The starting design was a 113-residue nanobody that had not settled into any reliable position on its target, a DUF306 domain-containing protein from Pseudoalteromonas.

Target sequence, possibly one domain of the protein: MAMVLALSGCASTDEQLADAAKYHDWLLMSVDGQDVRHHQASLSFIDALQLNGFSGCNDFFAASNIREQRLEVTNLGMTYKQCNAALTGTEQALLVTLKSAPIVRLGERQMTLSGEHVLTFKRTTP

Starting nanobody: DVQLVESGGGLVQPGGSLRLSCAASESIFSARFMAWYRQGPGEQRELVAVINRAGMSNYADSVKGRFTISRDNAKNMVYLLMSNLRPEDTAVYYCNRNGRDPWGQGTQVTVSS

The predicted pose of the binder on its target:
Amino acid sequence: MAMVLALSGCASTDEQLADAAKYHDWLLMSVDGQDVRHHQASLSFIDALQLNGFSGCNDFFAASNIREQRLEVTNLGMTYKQCNAALTGTEQALLVTLKSAPIVRLGERQMTLSGEHVLTFKRTTP
Amino acid sequence: DVQLVESGGGLVQPGGSLRLSCAASESIFSARFMAWYRQGPGEQRELVAVINRAGMSNYADSVKGRFTISRDNAKNMVYLLMSNLRPEDTAVYYCNRNGRDPWGQGTQVTVSS
Repeated sequence: MAMVLALSGCASTDEQLADAAKYHDWLLMSVDGQDVRHHQASLSFIDALQLNGFSGCNDFFAASNIREQRLEVTNLGMTYKQCNAALTGTEQALLVTLKSAPIVRLGERQMTLSGEHVLTFKRTTP
Repeated sequence: DVQLVESGGGLVQPGGSLRLSCAASESIFSARFMAWYRQGPGEQRELVAVINRAGMSNYADSVKGRFTISRDNAKNMVYLLMSNLRPEDTAVYYCNRNGRDPWGQGTQVTVSS
């Protein structure tokens, strides 16, 4: 298959992933298959893949980029509220995974980040 | 049933300052992020600054060190303090939550001697 032709006018795979992720709110549905929807953790990406999120406990932001289908997260800053063990567990799983350059997979309304943990997100409407 | 209303724009000389204000409905303001965008003549809208609910902020390189975004959660207001303005900052400025509808009318900033 002509991967060389991907440079001749089509957006790269990384570019397609970035475009699909931007301008939506992504609600965290599961961590390693365990339902955590009620913790209300979420991510959003805007221009230049600036990442803004809520861990279920703390607000955070970071720079991000997609390279070789991995989400690279740098300069992560966050609040330092203390929450219960369930929320702290979700927060830790989310942050550790974001820092592990997870593989990004996008379906129509679903995003999966596969790194230290497997995180599944659903796009909220719109 | 609500709106984004930008204000505070105007004509200013290079090196001057302006403070933009954005009044947002409670439903828009409750989003985790608010942002300022700008669109110059013939240009696409570009992100200028972003601020989350906790007050953490980030900026486009072209304005870093000159612009400050802030928010007042009690008043549902977002501000952009612009200092040391340059002619290339001339644009219509918009506040928005995530680069998505709805958009306000914007407020014109013109930097000219």

All structures and binding outcomes here were computed, and none was checked by experiment. Residues were numbered sequentially along each chain, not by an antibody scheme. Each design was made from, and compared with, the best one so far, called the parent sequence.

The first design changed M to I at position 56, in the binder's CDR2 loop, and predicted affinity decreased. Isoleucine is also hydrophobic, but shorter and branched near the backbone. Neither version had a dependable placement, so contacts could not explain the difference.

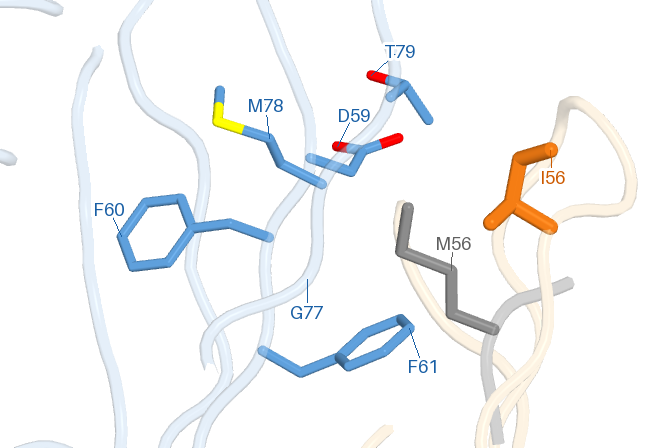
M to I at position 56, with the old side chain in gray, the new one in orange, and target residues D59 to F61 and G77 to T79 in blue. Dashes in these pictures mark polar contacts in a single prediction; some don't hold up in repeat predictions, and the text doesn't count them.

Pairing M to G at position 56 with G to P at position 99, in CDR3, gave a design that came out behind in the prediction. One mutation removed a side chain and the other restricted the backbone. With the binder's position still uncertain, neither could be singled out.

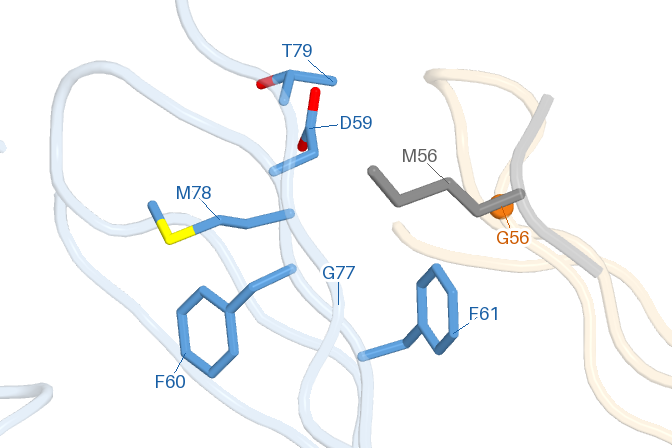
M to G at position 56, with target residues D59 to F61 and G77 to T79.

The next design combined N to S at position 52 with R to Y at position 53, and was far more likely to bind, by the model. The nanobody now had a defined placement, with its S52 resting against target D59 and hydrogen bonding to it, while its Y53 only grazed that aspartate. A small hydroxyl side chain plausibly suited a close approach to the carboxylate, although the two CDR2 mutations were not tested separately. Both entered the parent sequence.

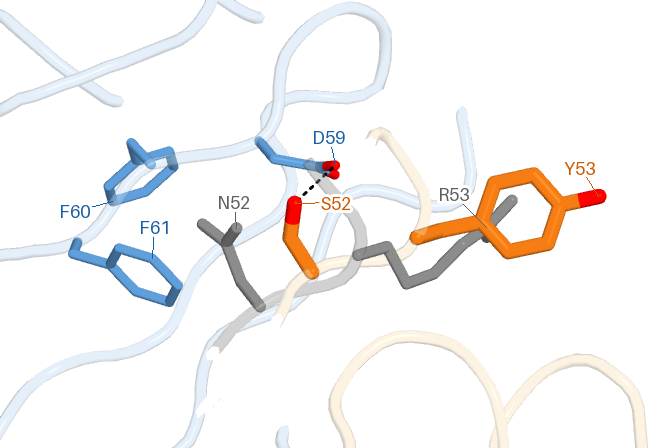
N to S at position 52 and R to Y at position 53, with target D59, F60 and F61.

Changing R to M at position 100, in CDR3, was predicted to strengthen binding. The arginine had lain against target Y23, hydrogen bonded to its backbone and formed a salt bridge with target D25. Methionine gave up those polar bonds but packed along target Y23, H24 and D25, and binder R97 took over the salt bridge. The gain may have come from broader packing with the charge pairing preserved. M100 was carried forward.

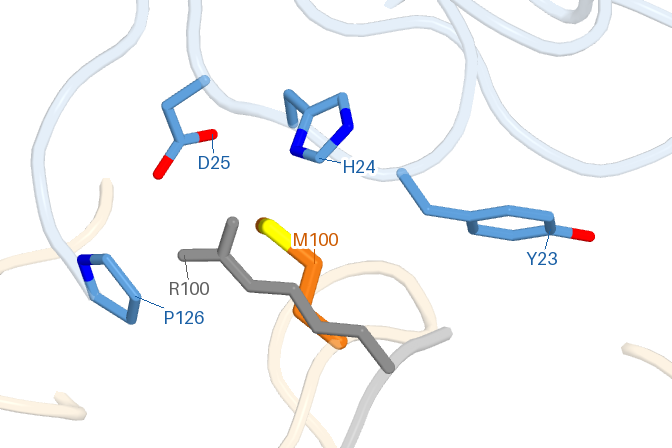
R to M at position 100, with target Y23, H24 and D25.

With S to N at position 52 and G to P at position 99, predicted affinity decreased sharply. In the parent sequence, S52 had bonded to target D59 and G99 had brushed target Y23; now the binder had no reliable placement at all. This fitted a need for serine at 52, but proline could also have distorted CDR3.

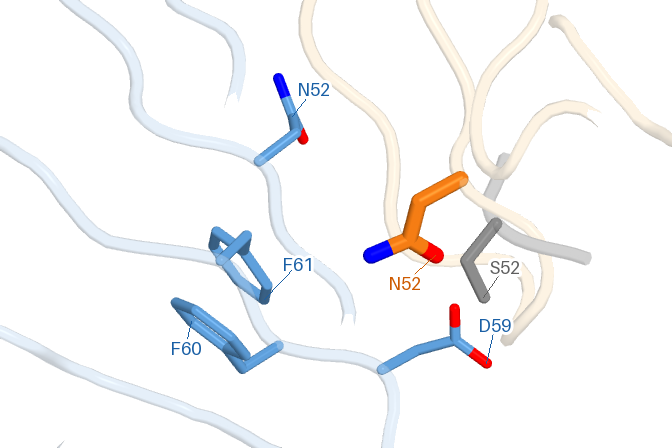
S to N at binder position 52, with target N52, D59, F60 and F61.

A design carrying A to Y at position 31, in CDR1, and S to M at position 52 was far inferior by the score. Neither residue at 31 made lasting contact with the target. Binder M52 reached target N52, D59, F60 and F61, but lacked serine's hydrogen bond. Binder R32 also lost its salt bridge with target D59, and binder F33 and V50 came away from target F61. The longer side chain probably crowded its neighbors, though its effect was not isolated.

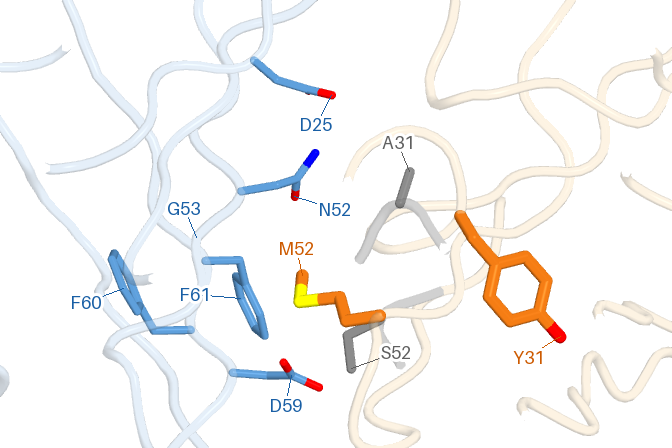
S to M at position 52 and A to Y at position 31, with target D25, N52, G53 and D59 to F61.

Y to V at position 53, together with G to M at position 99, was predicted to weaken binding. Valine, like tyrosine, hardly met target D59. Methionine leaned on target Y23 more than glycine had, but the surrounding contacts shifted. Binder R97 lost its salt bridge to target D25, and binder N98 gained a hydrogen bond to D25 while losing one to target S44 and its packing on target I46. This rearrangement of CDR3 seemed the likelier cause.

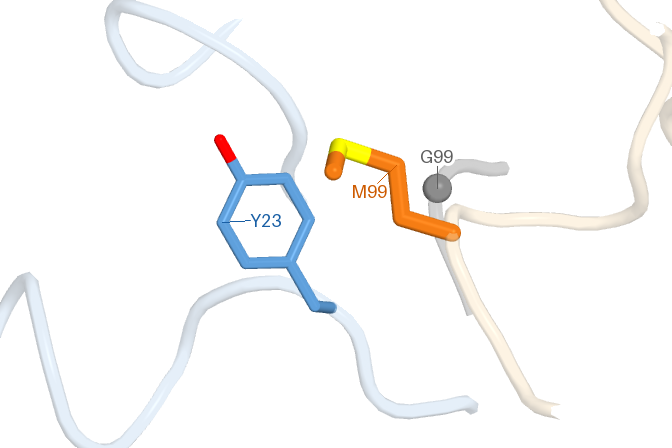
G to M at position 99, with target Y23.

The single mutation N to V at position 58, in CDR2, came out ahead in the prediction. Both side chains lay against target F61, but nonpolar valine was presumably a better partner for a phenyl ring than a polar amide. Elsewhere, Y37 in the binder's framework gained packing and a hydrogen bond with target D47. V58 joined the parent sequence.

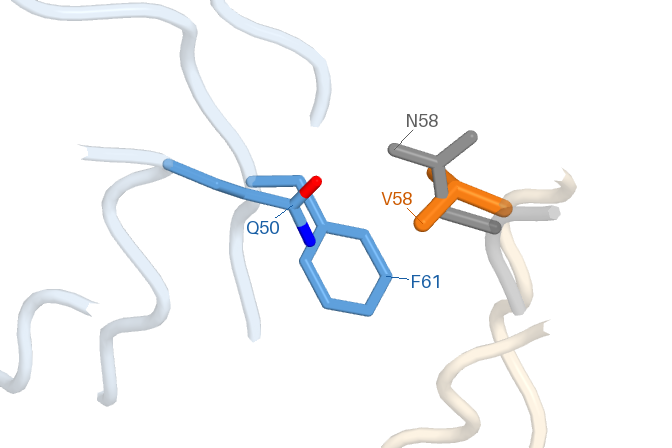
N to V at position 58, with target Q50 and F61.

Changing F to W at position 33, in CDR1, left predicted affinity about the same. Phenylalanine had contacted target N52, G53 and F61. Tryptophan covered target N52, F60 and F61 and hydrogen bonded to the backbone of G53, as its ring NH allows. Binder V50 lost contact with target F61, perhaps offsetting the gain, and the parent sequence stayed as it was.

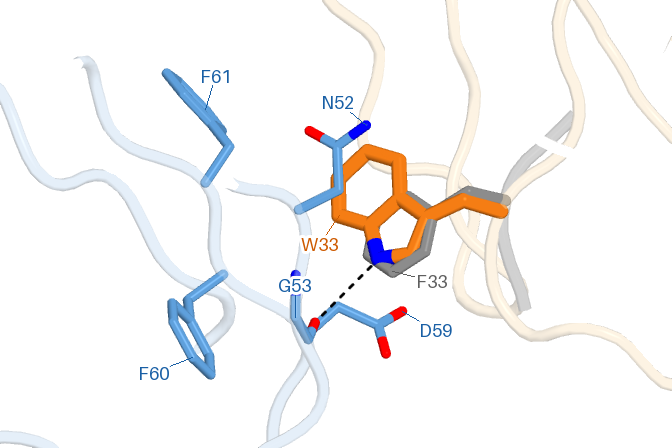
F to W at position 33, with target N52, G53 and D59 to F61.

M to L at position 56 came out roughly level in the prediction. Methionine had stretched from target F61 to the loop residues G77, M78 and T79. The shorter leucine kept target F61 and M78 and added F60, but let go of G77 and T79. It looked like an even trade, and this design was not adopted.

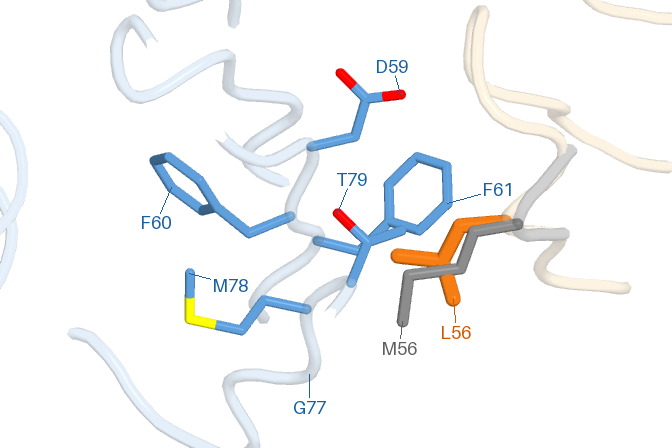
M to L at position 56, with target residues D59 to F61 and G77 to T79.

When F to W at position 33 and M to L at position 56 were made together, predicted affinity increased. Binder W33 made the same contacts as it had alone, and binder V50 again left target F61. Binder L56 now touched target D59 as well as F60, F61 and M78. The two side chains shared a patch and may have fitted it better as a pair, showing that individually neutral mutations could be worth combining. Both passed into the parent sequence.

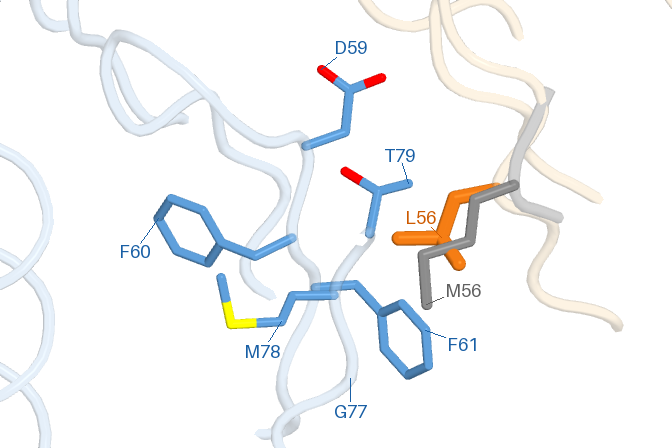
M to L at position 56 in the paired design, with target residues D59 to F61 and G77 to T79.

A design with G to N at position 99 was less likely to bind, by the model. Where glycine had only skimmed target Y23, asparagine packed against it and hydrogen bonded to both it and target D47. Binder N98 also gained contact with target I46. However, binder Y37 lost its packing and hydrogen bond with D47, suggesting that the new bonds displaced a more useful interaction.

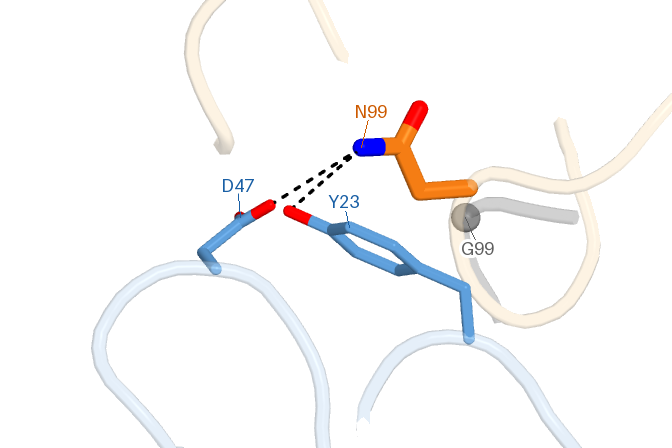
G to N at position 99, with target Y23 and D47.

R to N at position 32, combined with Y to E at position 53, made little difference to predicted binding. The arginine had packed against target F54 and formed a salt bridge with target D59, whereas asparagine held no consistent contact. Glutamate stayed at the fringe of D59, as tyrosine had, and binder N98 picked up target I46. The parent sequence was retained.

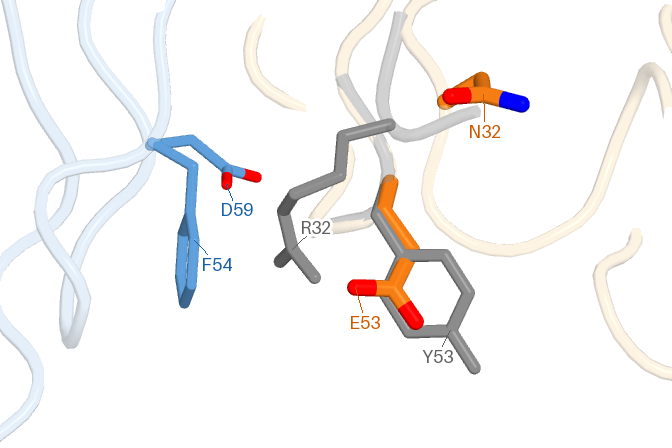
R to N at position 32 and Y to E at position 53, with target F54 and D59.

On its own, R to N at position 32 was about equal to the parent sequence by the score, and was not kept. The contacts with target F54 and D59 again disappeared, this time with nothing gained elsewhere. The contacts did not explain this tolerance, though salt bridges often contribute little when water competes for the charges.

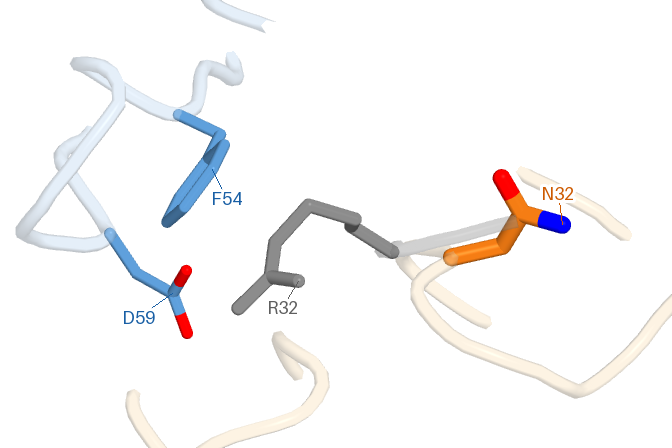
R to N at position 32, with target F54 and D59.

Y to I at position 53 with G to D at position 99 came out behind in the prediction. Isoleucine remained marginal to target D59, while aspartate pressed against target Y23 and I46. Binder L47 gained contact with target D47, and binder N98 a hydrogen bond to target D25, but binder Y37 lost its hold on D47 and binder R97 its salt bridge to D25. An added negative charge may have been unwelcome near these acids, although uncharged residues at 99 had accompanied similar losses.

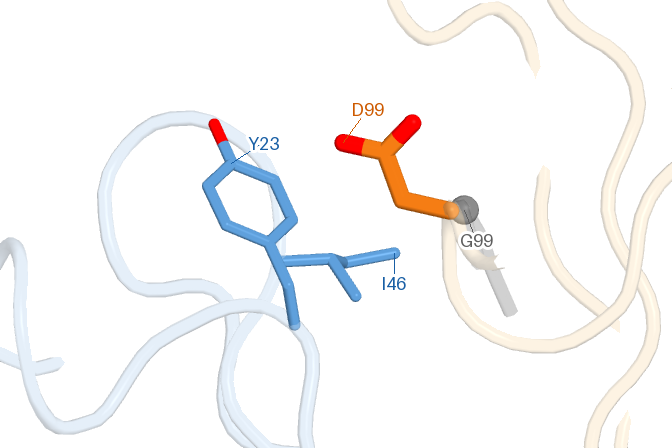
G to D at position 99, with target Y23 and I46.

G to W at position 99 was predicted to weaken binding greatly. Tryptophan lay against target Y23, and binder L47 and N98 gained contacts with target D47 and I46, respectively. Once more, binder Y37 parted from target D47 and binder R97 lost its salt bridge with target D25. The large ring apparently could not fit without disturbing both interactions.

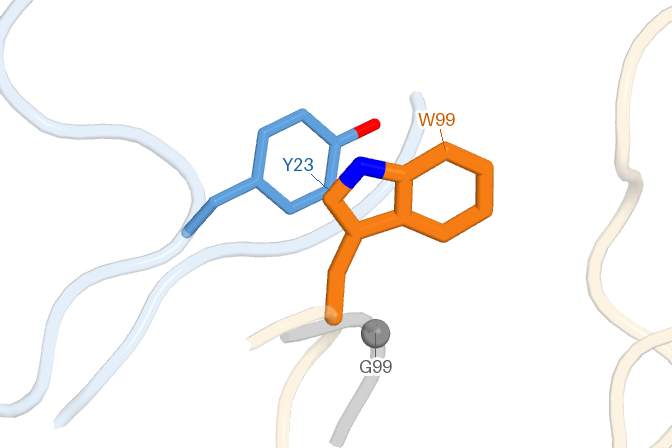
G to W at position 99, with target Y23.

The best design overall was the one that paired W33 with L56. It carried six mutations: F to W at position 33, N to S at position 52, R to Y at position 53, M to L at position 56, N to V at position 58 and R to M at position 100. Its interface was predicted with confidence, and it was far more likely to bind than the starting design, by the model.

Final nanobody: DVQLVESGGGLVQPGGSLRLSCAASESIFSARWMAWYRQGPGEQRELVAVISYAGLSVYADSVKGRFTISRDNAKNMVYLLMSNLRPEDTAVYYCNRNGMDPWGQGTQVTVSS

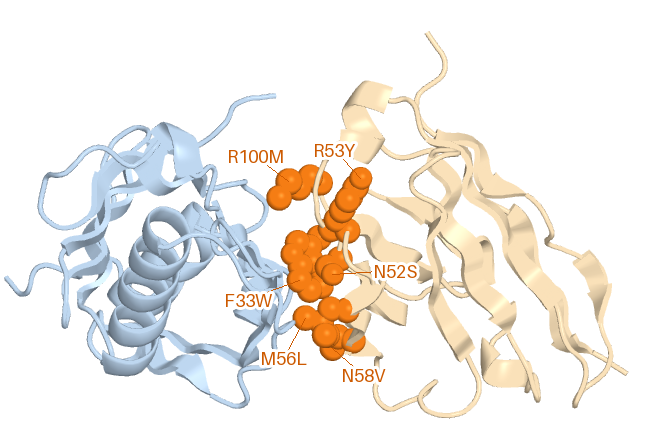
The whole final complex, with the target in pale blue, the binder in pale orange and the side chains that differ from the start as orange spheres.

Against this target, the predictions favored a binder that covered the strand residues F60 and F61 with hydrophobic side chains: valine at binder position 58, and tryptophan at 33 together with leucine at 56. Beside that patch, they favored a small hydrogen bond donor, serine at 52, which joined the backbone of binder A54 in holding target D59. Designs with asparagine or methionine at 52 fared much worse, though each also differed at another position. Binder position 53 made little contact, and the salt bridge from binder R32 was dispensable.

Across the rest of the site, the predictions favored methionine at binder position 100 along the target loop from Y23 to D25. Around it, binder R97 paired with target D25, binder N98 hydrogen bonded to target S44 and N52, and the framework residues Y37 and L47 met target D47 and I46, respectively; these four binder positions were never varied. The clearest thing to avoid was a side chain at binder position 99. Every design that replaced this glycine fell behind in the prediction, and wherever the replacement gained contacts of its own, binder Y37, R97 or both lost theirs.